The target is a response regulatory domain-containing protein from Poaceae.

Target sequence: MAASLKALLVDDMAVERMVVSSMLRKFHCEITLAKNGKEAIDMFLEGNEFDIVVCDKDMPIMTGPEAVVKICAMGATDVKIGGVSADDNAMEAFMCAGADDFVPKPVRPEILQPMVQEVINKKKN

Starting minibinder sequence: MVKLSKEDKENLKKLDKVFSSVFKEVQKLGDGITDKKYDEFESRMSKATKAVPKKELLRIISYLEEKAAAEGSSFKYNMASLLYILRN

A model of the two together, with the target as the first chain:
């Protein structure tokens, strides 16, 4: 079995986690779930490695952009980070925090698929 | 404007029953959803989705997306997204 991409999905809403997980599984990702920014940070601190992070903006404890700042500060330079929000104004916050892409809600497979494909293509180099 | 036939509406009602039940369970379990439980939910939704002919399913998906946008309904959009993913 070929190595699959490791994805971290950071979202506090259980139904949204299920929907986005269904997309990522279809795109052949192994998925780890975090329900808030602190859980996501803790996973990096524990030494877990991820190829892609999909991070929601509005979460308890720590917002998405706040989590992205901390992930980037830990030196996670080979991780593709996509920020997710229903608020188009959130794009600037995510990109300033260090995200690579912004995904508007509702999350759609045609937006998410190319992001995953870029990571696949990069690993072939 | 997406129009649903009588048969489309019957199929939508059946799909809605399955998806609503799954979403309620997902909300209840929250953090406790295991991979095994996730597979069970996907299997139930996939079985119901595949029972609807593809062309009819695409009409239902379009209808749900239109209604989700008009109403601001997360439920209808999440259902439409899953139907799209699970088709075939």
């Amino acid at each position: 079995m070929a190595a699959s991409l490791k994805a971290l999905l950071v979202d506090d809403m259980a139904v949204e986690r299920m929907v986005v997980s269904s997309m990522l599984r279809k795109f052949h990702c192994e998925i780890t779930l975090a329900k808030n920014g602190k859980e996501a940070i803790d996973m990096f601190l524990e030494g877990n490695e991820f190829d892609i992070v999909v991070c929601d903006k509005d979460m308890p404890i720590m917002t998405g952009p706040e989590a992205v700042v901390k992930i980037c500060a830990m030196g996670a330079t080979d991780v593709k980070i996509g920020g997710v929000s229903a608020d188009d104004n959130a794009m600037e916050a995510f990109m300033c925090a260090g995200a690579d892409d912004f995904v508007p809600k509702p999350v759609r497979p045609e937006i998410l698929q190319p992001m995953v494909q870029e990571v696949i293509n990069k690993k072939k180099n | 404007m997406v129009k649903l036939s009588k048969e489309d509406k019957e199929n939508l009602k059946k799909l809605d029953k399955v998806f609503s039940s799954v979403f309620k369970e997902v909300q209840k379990l929250g953090d406790g959803i295991t991979d095994k439980k996730y597979d069970e939910f996907e299997s139930r939704m996939s079985k119901a989705t595949k029972a609807v002919p593809k062309k009819e399913l695409l009409r239902i998906i379009s209808y749900l997306e239109e209604k989700a946008a008009a109403e601001g309904s997360s439920f209808k959009y999440n259902m439409a997204s899953l139907l799209y993913i699970l088709r075939n």

All structures and binding outcomes here are computational predictions, with nothing measured by experiment.

Is the Y38Q+Y84L variant predicted to strengthen or weaken binding to the target? It is predicted to strengthen it, and it replaces the start as the incumbent, the best design so far. In binder helix 2, Y38 lies against target M18 and R25. Glutamine stays against R25 and hydrogen-bonds to target S22 and the M18 backbone, while binder E42 also gains a bond to S22. In helix 4, leucine only grazes target P109, where tyrosine rested. The new polar contacts may explain the gain, though neither edit is tested alone.

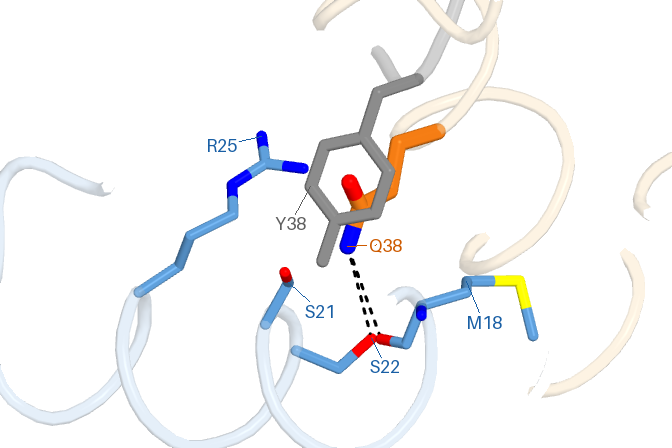
Y38Q beside target M18, S21, S22 and R25, with the old side chain gray, the new one orange and target residues blue. Each close-up shows one of several predicted models, with close polar atoms joined by dashes; the description keeps to bonds found in a majority of the models.

Does Q38D+S81G strengthen the binder's predicted hold on the target? No, modelled binding gets weaker, and the incumbent stays. Aspartate forms a salt bridge with target R25 but gives up glutamine's hydrogen bonds, and binder D39 and E42 lose their own bridges to that arginine. In helix 4, glycine removes serine's hydrogen bond to the backbone of target V107. Crowded negative charges could be responsible, as could glycine's tendency to loosen a helix.

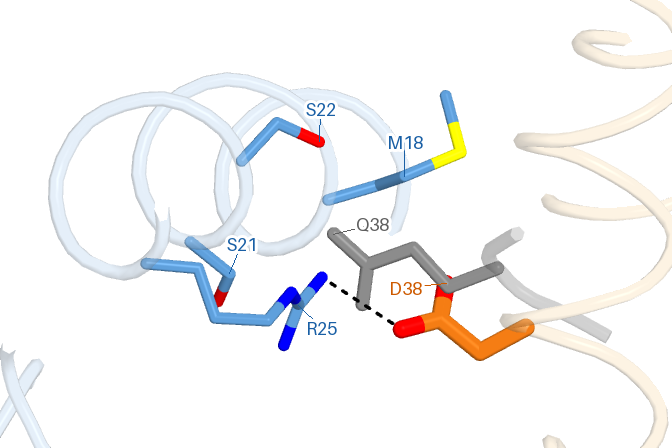
Q38D with target M18, S21, S22 and R25.

Does E42S+R87H make this a weaker binder in the predictions? Yes, weaker, so both edits are dropped. Binder E42 hydrogen-bonds to target S22 and pairs with target R25, whereas the short serine keeps no lasting contact. The bridge from binder D39 to R25 also goes. Neither arginine nor histidine at binder position 87 engages the target steadily here, which makes the missing glutamate the likelier cause.

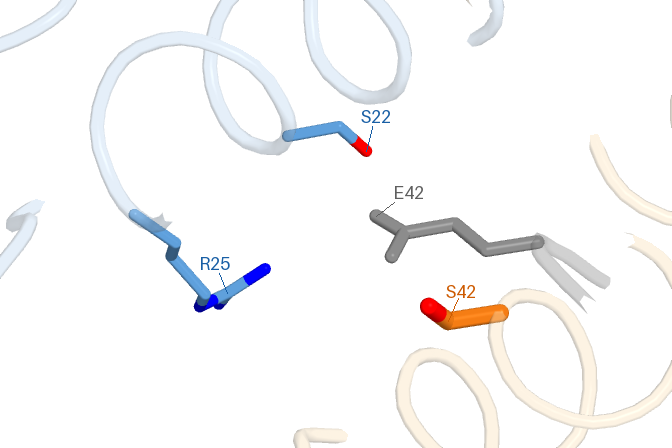
E42S with target S22 and R25.

Is the E42D+S81N version expected to bind better than the incumbent? No, they are on par, and the incumbent is kept. Aspartate is shorter than glutamate but still bonds to target S22 and pairs with R25. Asparagine preserves serine's bond to the target V107 backbone and adds contact with target M23 and P109. Both edits retain the existing polar chemistry, which may be why little changes.

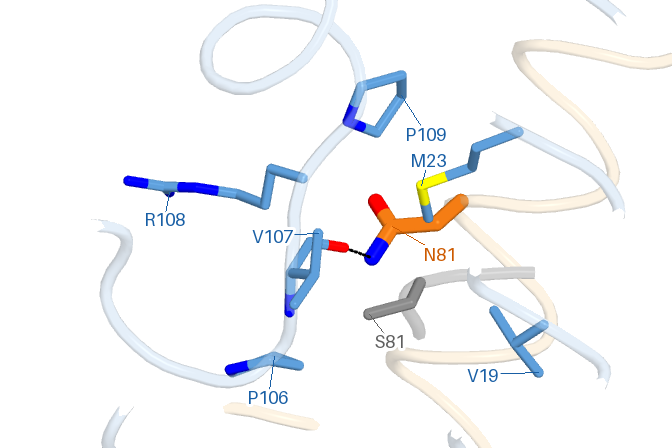
S81N among target V19, M23, V107 and P109.

Is D39Y+S81E predicted to strengthen or weaken binding? It is predicted to weaken it greatly, and the variant is discarded. In binder helix 2, tyrosine gives up the D39 salt bridge to target R25 and finds no steady partner. Glutamate at 81 keeps the bond to the target V107 backbone, but presses a charged side chain against nonpolar target V19, P106 and V107. Burying that charge is plausibly costly, although its effect cannot be separated from the loss of D39.

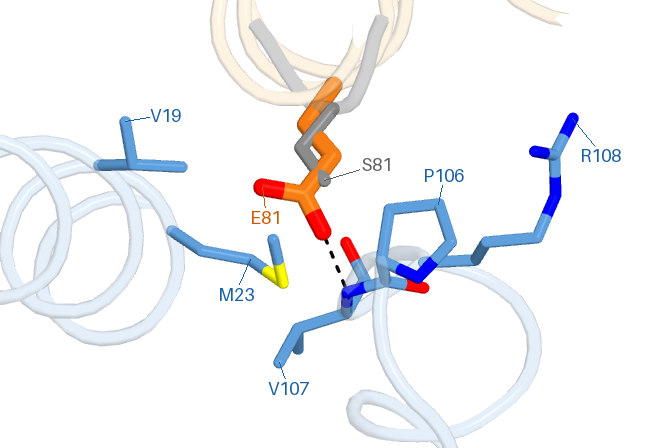
S81E among target V19, M23, P106 and V107.

Does E65F+S74R tighten the modelled grip on the target? No, predicted binding gets weaker, and neither edit is kept. In binder helix 3, phenylalanine trades a salt bridge with target R108 for packing against P106 and R108. Binder S74 has no steady contact, while arginine there pairs with target E16 but also approaches the positive target K105. That repulsion, or the exchange at position 65, may outweigh the new pairing.

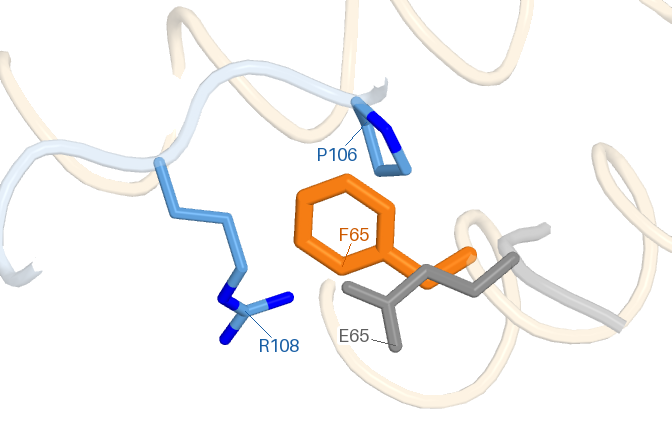
E65F beside target P106 and R108.

Does E42Y+N78M make for a weaker predicted binder? Yes, a far weaker one, so the incumbent stands. Tyrosine lies against target M18 and S22 and bonds to the M18 backbone, but cannot replace glutamate's salt bridge to target R25. Binder Q38 loses its hydrogen bonds, suggesting that the ring displaces it. In helix 4, methionine touches target V15 and V19 just as asparagine does, so the visible disruption centres on position 42.

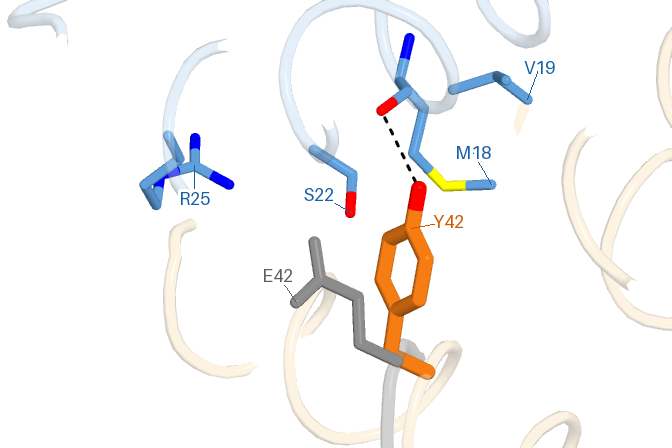
E42Y with target M18, V19, S22 and R25.

Is the Q38S+S81M version a better predicted binder than the incumbent? No, they are about level, and the edits are left behind. Serine at 38 loses glutamine's contacts, and the links from binder D39 to target R25 and from binder E42 to target S22 lose their salt bridge and hydrogen bond respectively. Methionine exchanges the bond to target V107 for nonpolar contact with M23 and P109. Either this packing offsets the losses, or those polar links matter less than they appear to.

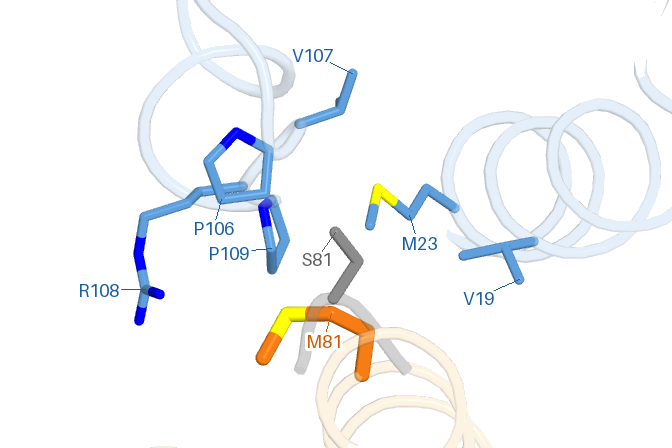
S81M among target M23, V107 and P109.

Is the N78H+L82I variant expected to strengthen or weaken binding? It is expected to weaken it, and is set aside. Both edits lie in binder helix 4. Histidine keeps asparagine's contacts with target V15 and V19 and also reaches E16, while isoleucine meets V19 as leucine does. Elsewhere, binder Q38 loses its bond to the target M18 backbone and its contact with R25. The contacts at the edited positions do not explain the decline.

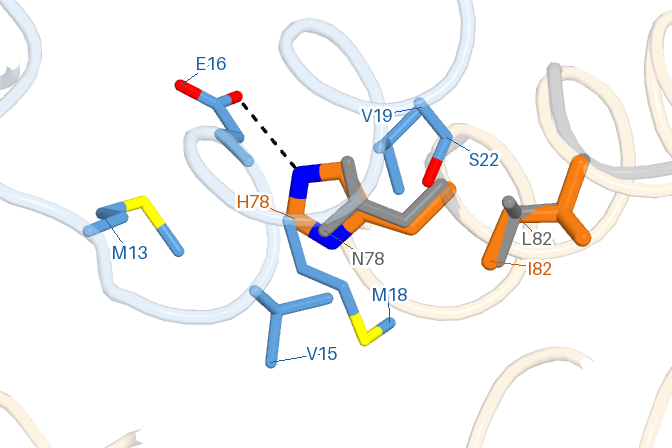
N78H+L82I with target V15, E16, M18 and V19.

Does I85L+L86F strengthen how the binder is predicted to hold the target? Yes, it strengthens modelled binding, and both edits enter the incumbent. Near the end of binder helix 4, I85 touches target M23, K26 and P109. Leucine keeps these and extends to target S22, perhaps because branching farther from the backbone fits this patch better. Position 86 has no steady target contact before or after, though phenylalanine could contribute through the binder's own fold.

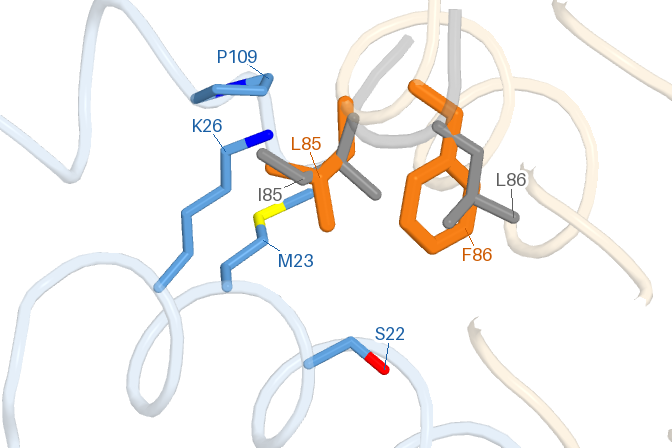
I85L+L86F with target S22, M23, K26 and P109.

Does Q38K+Y77W weaken predicted binding? No, it is essentially unchanged, as is the incumbent. Lysine remains against target R25 but lacks glutamine's hydrogen bonds, and a salt bridge from binder D35 to R25 disappears. In helix 4, tryptophan covers the same target loop residues as tyrosine: A86, K105 and P106. The larger ring finds no new partner, and the bonds from position 38 again seem dispensable in some settings.

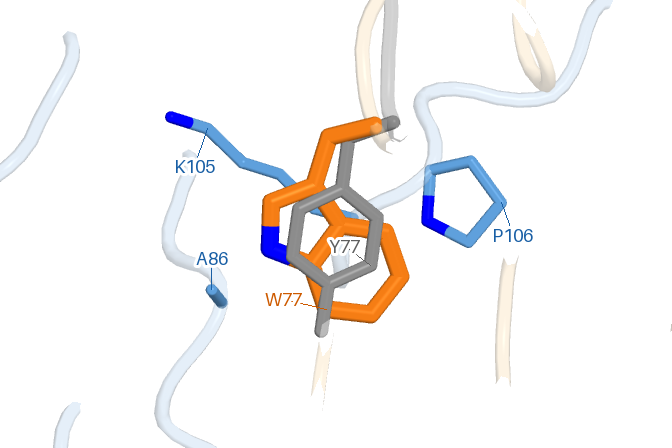
Y77W beside target A86, K105 and P106.

Is the D31H+N78K version predicted to outdo the incumbent? No, the two are on par, so nothing is carried forward. In a binder loop, D31 forms salt bridges with target R17 and K35, which histidine replaces with packing and a hydrogen bond to R17. Lysine at 78 keeps contact with target V15 and V19 and adds a bridge to E16, while binder S81 loses its bond to target V107. Gains and losses may roughly cancel.

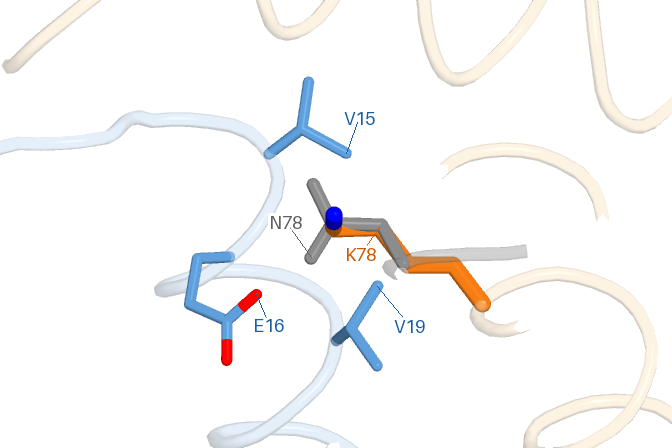
N78K with target V15, E16 and V19.

Is S62A+L84Y predicted to strengthen or weaken binding? It is predicted to strengthen it, and the variant becomes the incumbent. Position 62, in binder helix 3, has no steady target contact with either side chain. The tyrosine restored at 84 meets target R108 and P109, as leucine does in the preceding incumbent, and binder E65 loses its bridge to R108. These contacts do not account for the gain. Alanine may stabilize the helix, or the ring may cover the target loop more fully.

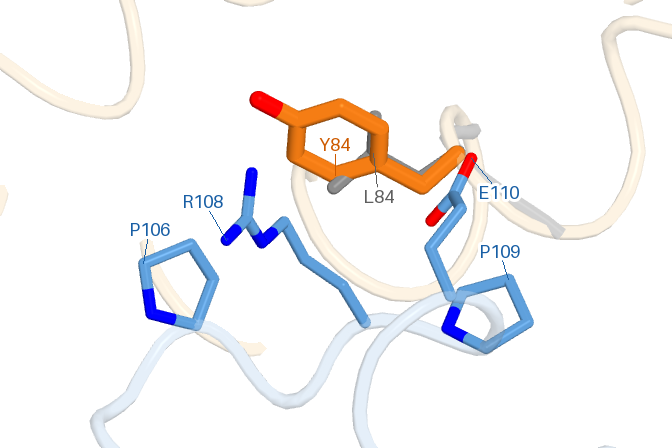
L84Y with target P106, R108, P109 and E110.

Does D8E+L85V improve the predicted hold on the target? No, computed binding gets much weaker, and the incumbent remains. Position 8, in binder helix 1, makes no lasting target contact either way. Valine at 85 still touches target M23, K26 and P109 but no longer reaches S22. Binder E65 and Y77 also lose contacts with the target's loops, despite some added packing elsewhere. Valine, shorter than leucine and less suited to a helix, is the likelier cause.

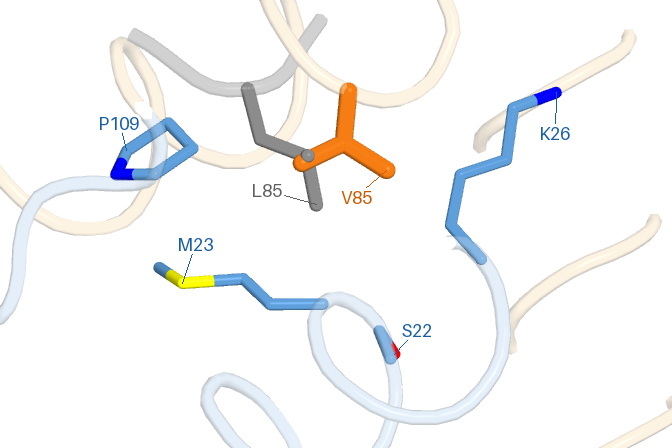
L85V with target S22, M23, K26 and P109.

Does E42D+L82I make this a weaker predicted binder? No, modelled binding stays about the same, and the edits are not adopted. Aspartate keeps glutamate's hydrogen bond to target S22, this time without the salt bridge to R25. Isoleucine preserves leucine's contact with target V19, and binder F23, I33 and Q38 add packing around target M18 and V19. Both conservative edits appear tolerated, which points toward histidine as the trouble in N78H+L82I.

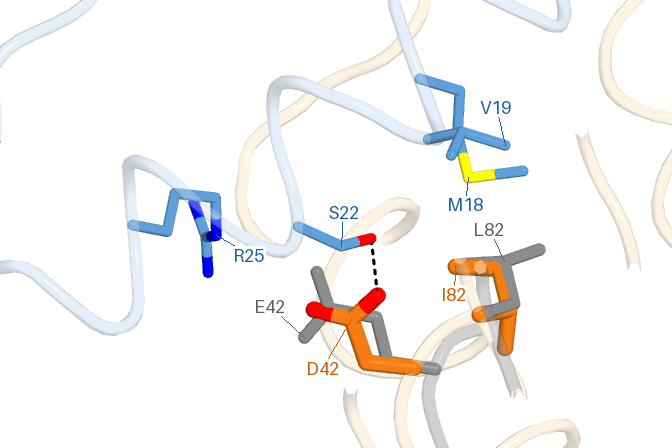
E42D+L82I with target M18, V19, S22 and R25.

Is the D39W+L85V version expected to be a better binder than the incumbent? No, it is predicted to be far poorer, and is rejected. Tryptophan forfeits the D39 salt bridge to target R25 without making a steady contact of its own, and valine again falls short of target S22. Both variants carrying L85V fare very badly, as do both with an aromatic residue at 39, so either edit could contribute.

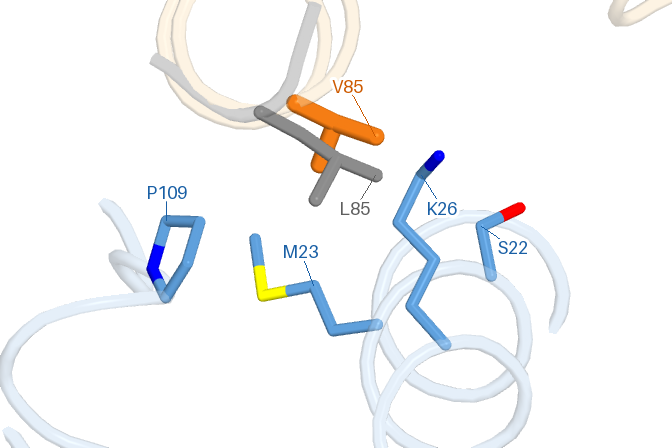
L85V beside target S22, M23, K26 and P109.

The best design overall carries Y38Q+S62A+I85L+L86F, with position 84 back at its starting tyrosine. It is predicted to bind far better than the start, and its interface is modelled with confidence.

Final sequence: MVKLSKEDKENLKKLDKVFSSVFKEVQKLGDGITDKKQDEFESRMSKATKAVPKKELLRIIAYLEEKAAAEGSSFKYNMASLLYLFRN

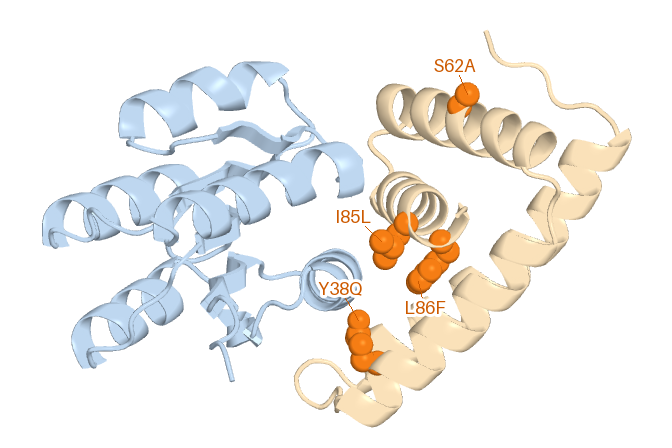
The whole final complex, with the target pale blue, the binder pale orange and side chains that differ from the start as orange spheres.

The predictions favor a binder that covers the target's nonpolar helical face and meets the nearby charges with opposite ones. Binder F23, V26, M45 and L82 supply hydrophobic side chains around target V15, M18 and V19, joined by the polar Q27 and N78. Aromatic binder Y77 and Y84 lie along the target stretch from K105 to P109. Leucine appears the best of the residues tried at 85, where it spans target S22, M23, K26 and P109.

Around target S22 and R25, the predictions favor acidic residues at binder positions 39 and 42, with either glutamate or aspartate at 42. Q38 adds hydrogen bonds there, though serine and lysine each appear in variants that hold level. In the best design, binder D31 also pairs with target R17 and K35, and binder R87 with target E110. Position 81 accepts serine, asparagine or methionine.

The predictions most strongly disfavor variants with valine at binder position 85, aromatic rings at 39 or 42, or glutamate at 81. Serine at 42, histidine at 78 and the pairs Q38D+S81G and E65F+S74R also accompany weaker predicted binding. Because every edit comes with a partner, each single-position preference remains an inference.